Nanobody variants against phosphoribosyl-dephospho-CoA transferase

A tryptophan on a beta strand marks this site on phosphoribosyl-dephospho-CoA transferase, which also takes in an alanine-rich helix and several loops.

Target sequence: MAGRHALVWLRADAPSQALTPGAQPRLQAWFAAGFPAVVARRDGAEQPGQVRLGVPLPPAQGKQRIALCAQVSDIARSVPALALPEVISHAPPQWQAALHALQAQATAIGMQPRVFGSFAFQAVTGLPYVHAASDVDLLWTLDTPTQAHAVVTLLQQWEHVTARRADGELLLPDGNAVNWREYAGDAQQVLVKRNDGCRLLPRTALFPERCAA

Starting nanobody: QVQLVESGGALVQPGGSLRLSCAASGFTKRIGSMRWYRQAPGKEREWVAAIRRFVGLTMYEDSVKGRFTISRDDARNTVYLQMNSLKPEDTAVYYCAAFRYEWDGDSPVILFYTHWGQGTQVTVSS

Structure prediction before any mutation:
Amino acid sequence: MAGRHALVWLRADAPSQALTPGAQPRLQAWFAAGFPAVVARRDGAEQPGQVRLGVPLPPAQGKQRIALCAQVSDIARSVPALALPEVISHAPPQWQAALHALQAQATAIGMQPRVFGSFAFQAVTGLPYVHAASDVDLLWTLDTPTQAHAVVTLLQQWEHVTARRADGELLLPDGNAVNWREYAGDAQQVLVKRNDGCRLLPRTALFPERCAA
Amino acid sequence: QVQLVESGGALVQPGGSLRLSCAASGFTKRIGSMRWYRQAPGKEREWVAAIRRFVGLTMYEDSVKGRFTISRDDARNTVYLQMNSLKPEDTAVYYCAAFRYEWDGDSPVILFYTHWGQGTQVTVSS
Repeated sequence: MAGRHALVWLRADAPSQALTPGAQPRLQAWFAAGFPAVVARRDGAEQPGQVRLGVPLPPAQGKQRIALCAQVSDIARSVPALALPEVISHAPPQWQAALHALQAQATAIGMQPRVFGSFAFQAVTGLPYVHAASDVDLLWTLDTPTQAHAVVTLLQQWEHVTARRADGELLLPDGNAVNWREYAGDAQQVLVKRNDGCRLLPRTALFPERCAA
Repeated sequence: QVQLVESGGALVQPGGSLRLSCAASGFTKRIGSMRWYRQAPGKEREWVAAIRRFVGLTMYEDSVKGRFTISRDDARNTVYLQMNSLKPEDTAVYYCAAFRYEWDGDSPVILFYTHWGQGTQVTVSS
């Protein structure tokens, strides 16, 4: 099954049933144009072998999201979050300097973040999802607290210098994900997200089996 | 207006190969996907292969995977279907389709257009 933040393409003529009233013709045209859906949270009505998907429309479309269910067997391709270079060439001109700076700073600390959300949808569709007040949603795969602190420092400085906003998650070795701002704070417990749910964990449990610093 | 012209259909023996071409002309901006379909006598039109402009993804109907390859030449606005190991059940008229979209400034509506070619006959027979 496709994981969190994954973009999903259905087989070209796979049946798909819009759960959003009146949206079926637009949903069909969306997939015919070669555009993906994103994995959505399950709501309990799904049958075995089904997946809940969403099609977020661009902001100018009235902030609409088309909900649907599909069979897992009708998924032709699942793509994880995009690499930042794949996104930069499709971002609006006013974002270019900030995104190139982000790329350079990430490379300087040996990290390669991936992108999901509105920037990813703009990259794969060419439609105008991104505006000046958007967040860039980043996924940082990392192994150690040292790497996590480097990412937090990078993002805080990047936001300060660029006046842009980053959102997103630190993806930890055991498949737990934590929001980077929550990690940067002082709370003793943090919300951890996984493909199978959410839970609160103590901060000290985020990096099990760490060597002594 | 987008015009699609298919070519390359022919009579071939089982196990043979063919390469189909689909040349697009006119307003080819914002074509998000190009696809091949086929229609055998007495059957409904079925999807065969697709190629997407962004991300470069190709997809194939299960019965043609490993035998057919879709590719494109962006400089010539042309999509190809290389068909290998052809079988009698591949006999059909093959159609090219282009799926184009437009967004009109601040309009809340994305406009979608489908363009079809006239088809090219492929016959696989002894």

Every structure and outcome here comes from computation, and none has been measured. Each design is compared with the parent sequence, meaning the best one so far. Residues are numbered sequentially along each chain, without an antibody numbering scheme.

1. Introduced into the starting nanobody, I110N produces a loss in predicted binding. This CDR3 isoleucine rests against target P58, Q61 and L127, whereas the asparagine design cannot be placed reliably. A polar amide probably suits this largely nonpolar patch poorly.

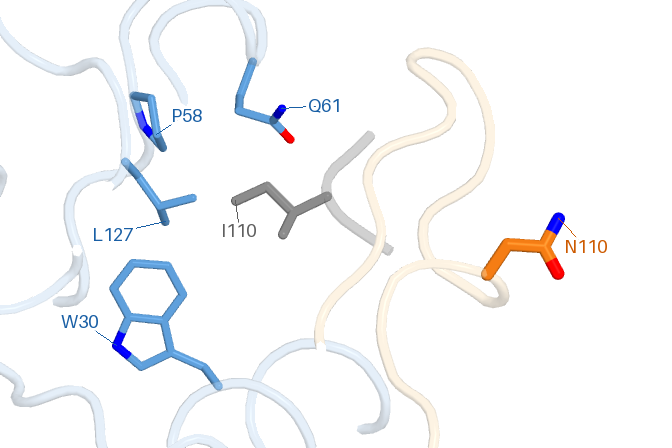
I110N laid onto the earlier design's pose, with the old side chain gray, the new one orange and target W30, P58, Q61 and L127 blue. These views use one predicted model apiece and draw its polar contacts as dashes; a bond that most other predictions lack is treated as absent in the text.

2. Swapping in F112L is predicted to leave the nanobody a weaker binder. F112, also in CDR3, lies on the target helix at A29, W30 and A33. Leucine gives no trustworthy pose, and may be too small to cover that surface.

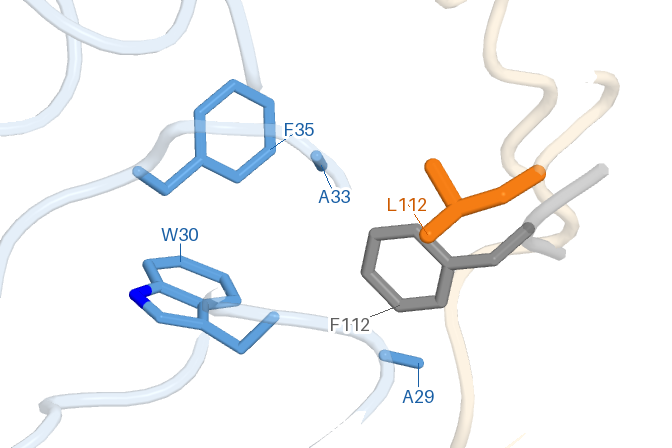
F112L beside target A29, W30, A33 and F35.

3. With M59Y, computed binding stays about where it was. The CDR2 methionine touches target A76, and tyrosine reaches target W9 and R77 as well. The wider contact brings no evident benefit, so methionine stays.

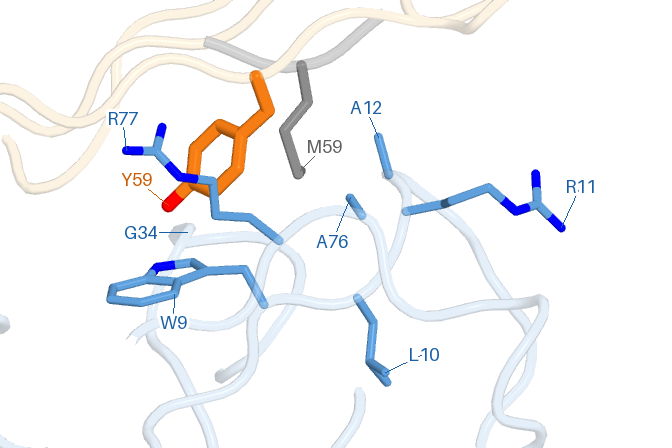
M59Y with target residues including W9, A76 and R77.

4. The F112M design is a weaker predicted binder than the parent sequence. It gives up the ring that meets target A29, W30 and A33, and its placement is uncertain. As with leucine, hydrophobicity alone seems insufficient.

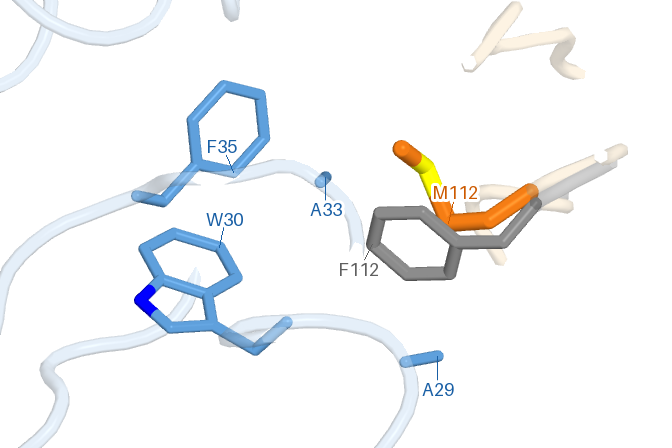
F112M near target A29, W30, A33 and F35.

5. The replacement I110F produces a loss in modelled binding. No dependable pose shows how phenylalanine would meet target P58, Q61 and L127. Since both a polar amide and a larger ring fare worse, this patch probably selects for shape as well as nonpolar character.

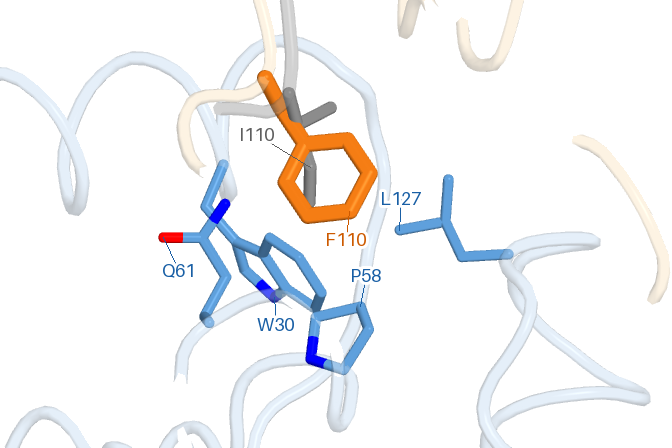
I110F among target W30, P58, Q61 and L127.

6. Swapping in R35F is expected to weaken the binder. This CDR1 arginine hydrogen-bonds to the target backbone at A12, F31 and A32. The variant's pose is unresolved, but a phenyl ring cannot donate those bonds, which plausibly explains the loss.

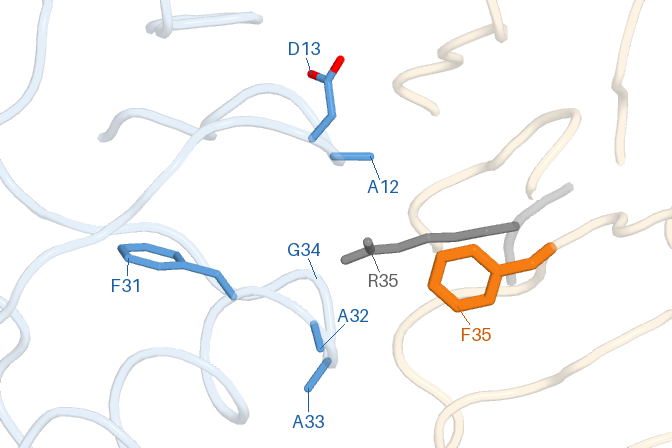
R35F with target residues including A12, F31 and A32.

7. With F112I, predicted binding goes down. Isoleucine, like leucine and methionine, yields no reliable complex. Together they suggest that the target surface at A29, W30 and A33 prefers a broad, flat ring to an aliphatic chain.

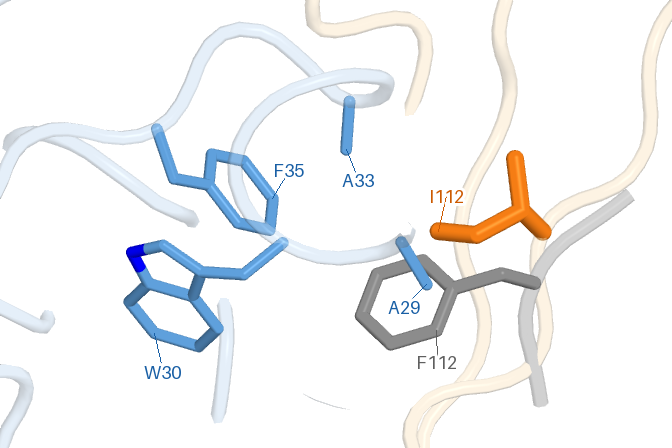
F112I next to target A29, W30, A33 and F35.

8. The Y101A/V109E design is a stronger predicted binder than the parent sequence, and takes its place. In CDR3, alanine keeps the tyrosine's contacts with target F35 and L127 but loses its hydrogen bond to the target T125 backbone. Valine only grazes target R26 and Q61, whereas glutamate forms a salt bridge with that arginine. Elsewhere, binder R30 gains a hydrogen bond to the backbone of target G126. The charge pair is an attractive explanation, but neither replacement is tested alone.

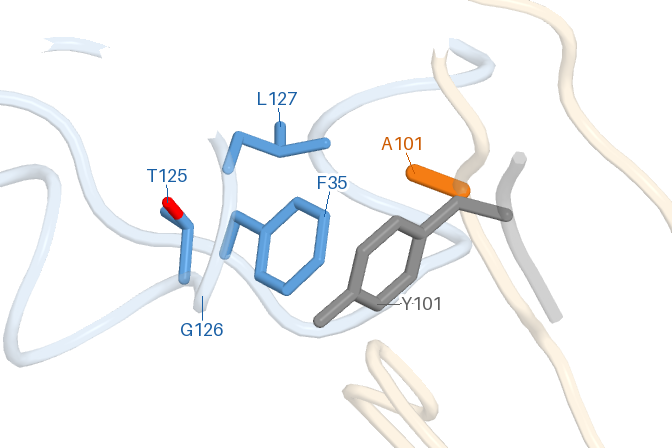
Y101A beside target F35, T125, G126 and L127.

9. Introduced into the new parent sequence, L57H produces a large loss in predicted binding. The CDR2 leucine sits against target A76 and R77, and the histidine design has no dependable placement. A polar, rigid ring may be a poor match for the alanine and the arginine's aliphatic stem.

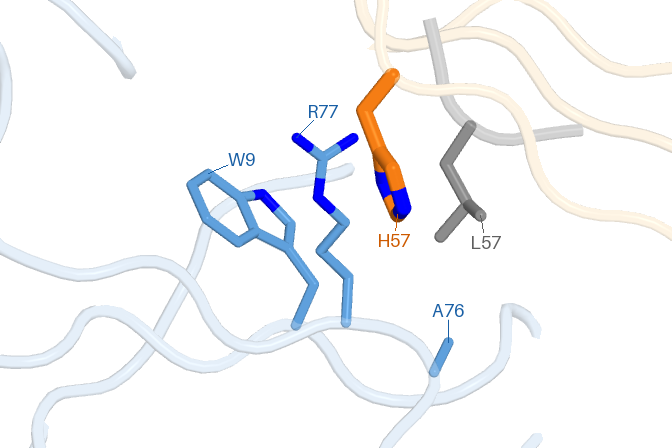
L57H near target W9, A76 and R77.

10. Swapping in F99L/F112R leaves a far weaker binder in the prediction. Both CDR3 rings cover the target helix, F99 at A32 and A33, and F112 at A29, W30 and A33. Without them the pose is uncertain. A charge on this nonpolar face is probably costly, though the two effects cannot be separated.

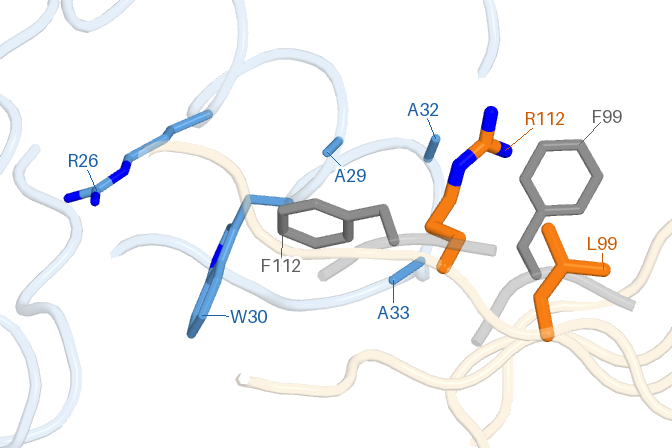
F99L/F112R with target R26, A29, W30, A32 and A33.

11. With P108G, computed binding goes up, and the replacement is carried forward. Either residue at this CDR3 position hydrogen-bonds through its backbone to target Q61. Binder R30 lets go of target G126, and binder F99 of target A33, so the contacts do not explain the gain. Glycine may let the loop settle with less strain.

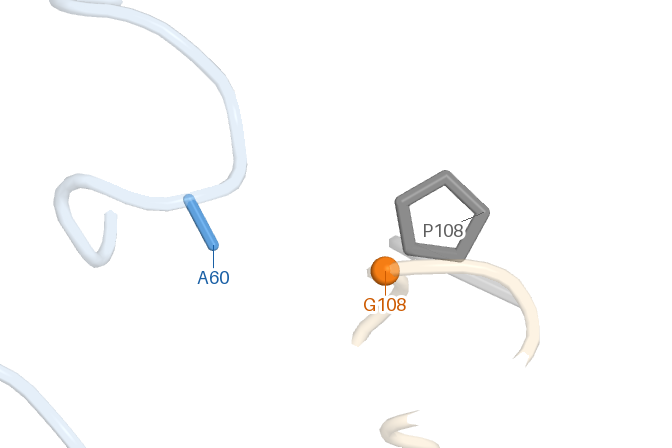
P108G beside target A60.

12. The R52K/F99N design is a weaker predicted binder than the parent sequence. In CDR2, lysine still lies against target W9 and G34 but lacks the arginine's hydrogen bond to the target L10 backbone. In CDR3, a ring on target A32 gives way to a small amide on target A33. Either change could account for the loss.

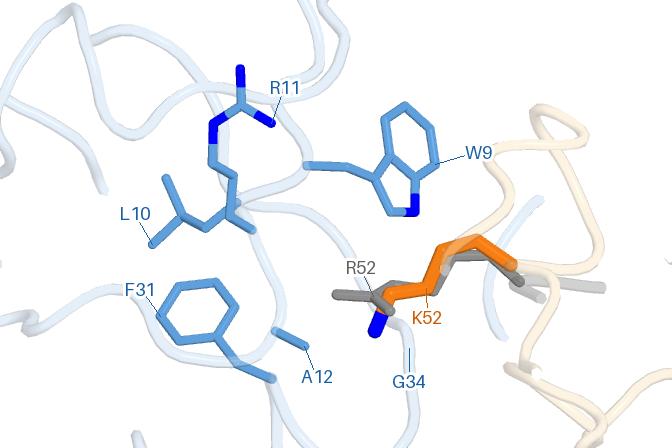
R52K with target residues including W9, L10 and G34.

13. The replacement G32D produces essentially no net change in modelled binding, and is not kept. The CDR1 glycine only brushes target A33 and G34, while aspartate reaches target F35. Binder R35 gains contacts as binder V55, L57 and M59 lose some, so the changes may cancel.

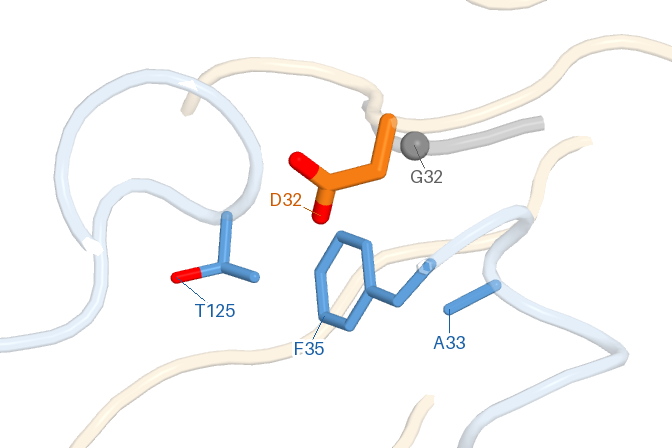
G32D near target A33, F35 and T125.

14. Swapping in F99Y is predicted to leave an about equally good binder. Tyrosine keeps the contact with target A32 and adds A33, with mixed gains and losses elsewhere. The hydroxyl seems tolerated without being useful, and phenylalanine stays.

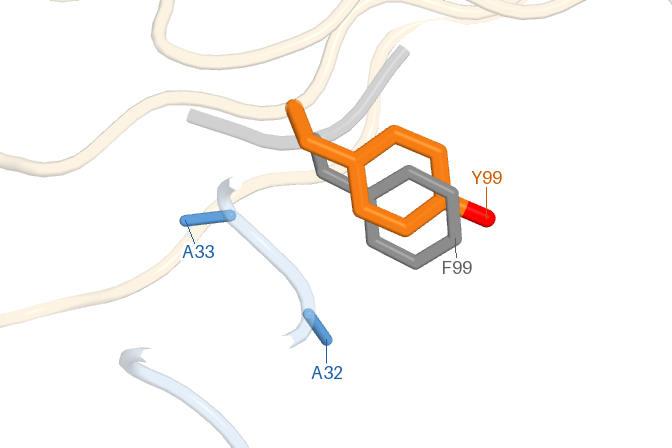
F99Y beside target A32 and A33.

15. With R52A, predicted binding goes up sharply, and this design becomes the parent sequence. Alanine hardly reaches target W9 and G34, and the bond to target L10 disappears. In CDR1, however, R30 now hydrogen-bonds to target H90, and binder S33 takes over from R35 in bonding to the target A32 backbone. Removing a long cationic chain, which lysine would preserve, may let the nanobody seat more comfortably.

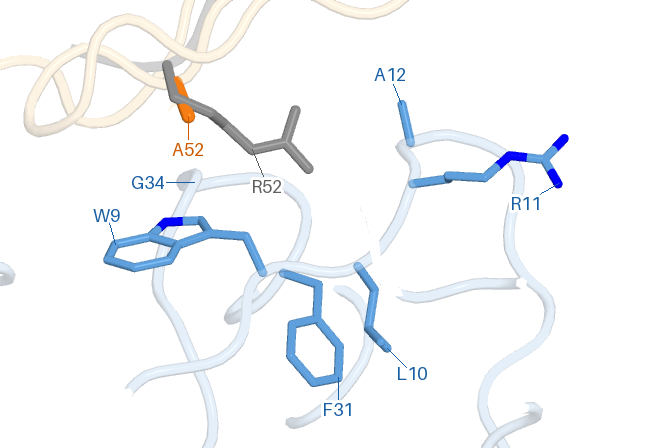
R52A with target residues including W9, L10 and G34.

16. The G32A/S33I design is a weaker predicted binder than the parent sequence. Alanine meets target F35, while isoleucine trades the serine's hydrogen bonds to the target backbone at A32 and A33 for packing against A33 and G34. The bond from binder R30 to target H90 also goes, although binder R35 regains backbone bonds. Losing the serine is a plausible cause, but the pair does not isolate it.

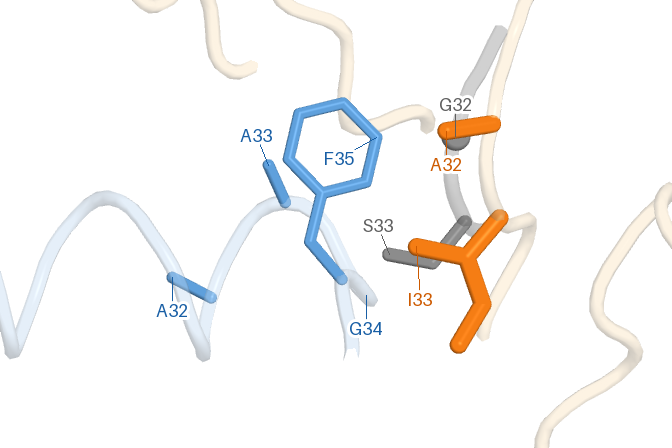
G32A/S33I near target A32, A33, G34 and F35.

17. Introduced into the parent sequence, E109Q produces a large loss in predicted binding. By now the glutamate makes only glancing contact with target R26, and glutamine holds no lasting contact at all. The nanobody shifts, and its R30 loses the bond to target H90. Because the two side chains are so alike in size, the negative charge probably matters even without a persistent salt bridge.

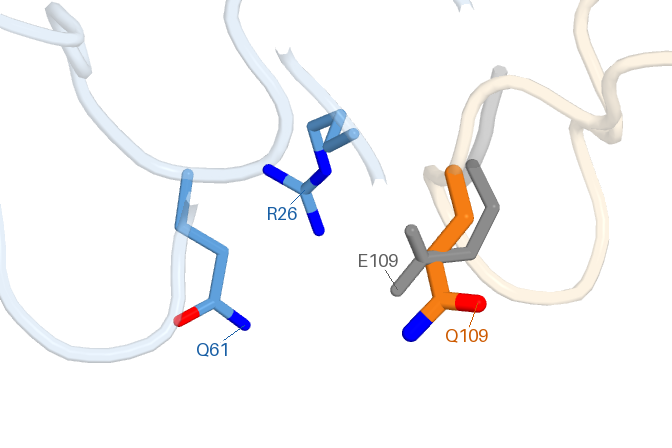
E109Q beside target R26 and Q61.

The best design overall carries R52A/Y101A/P108G/V109E. It is predicted to bind far better than the starting nanobody, and its interface is modelled with confidence.

Final sequence: QVQLVESGGALVQPGGSLRLSCAASGFTKRIGSMRWYRQAPGKEREWVAAIARFVGLTMYEDSVKGRFTISRDDARNTVYLQMNSLKPEDTAVYYCAAFRAEWDGDSGEILFYTHWGQGTQVTVSS

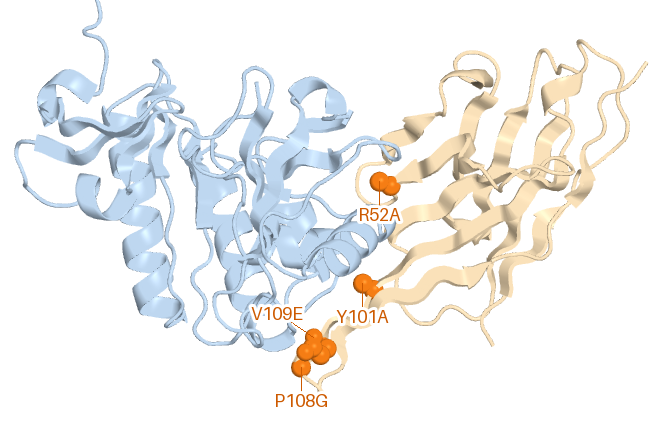
The whole final complex, with the target pale blue, the binder pale orange and the side chains that differ from the start as orange spheres.

Against this target, the predictions favor well-fitted nonpolar side chains: binder F112 on the target helix at A29 and W30, binder I110 against target P58 and L127, and binder L57 on the strands bearing target W9, A76 and R77. Phenylalanine or tyrosine serves at binder position 99. Binder W47, F54, V55, M59 and W103 complete the packing, though only M59 is varied here. The polar anchors are binder R30, bonded to target H90 and the backbone of target A123 and V124, and binder S33, bonded to the target helix backbone.

The predictions also favor a small side chain at binder position 52, glycine at 108 and a negative charge at 109 near target R26, with alanine acceptable at 101. They disfavor aliphatic substitutes for the ring at 112, asparagine or a bulky ring at 110, histidine at 57, phenylalanine in place of binder R35, and a neutral amide at 109. Extra contact alone is a poor guide, since the side chain at 52 does best in the predictions when it scarcely touches the target.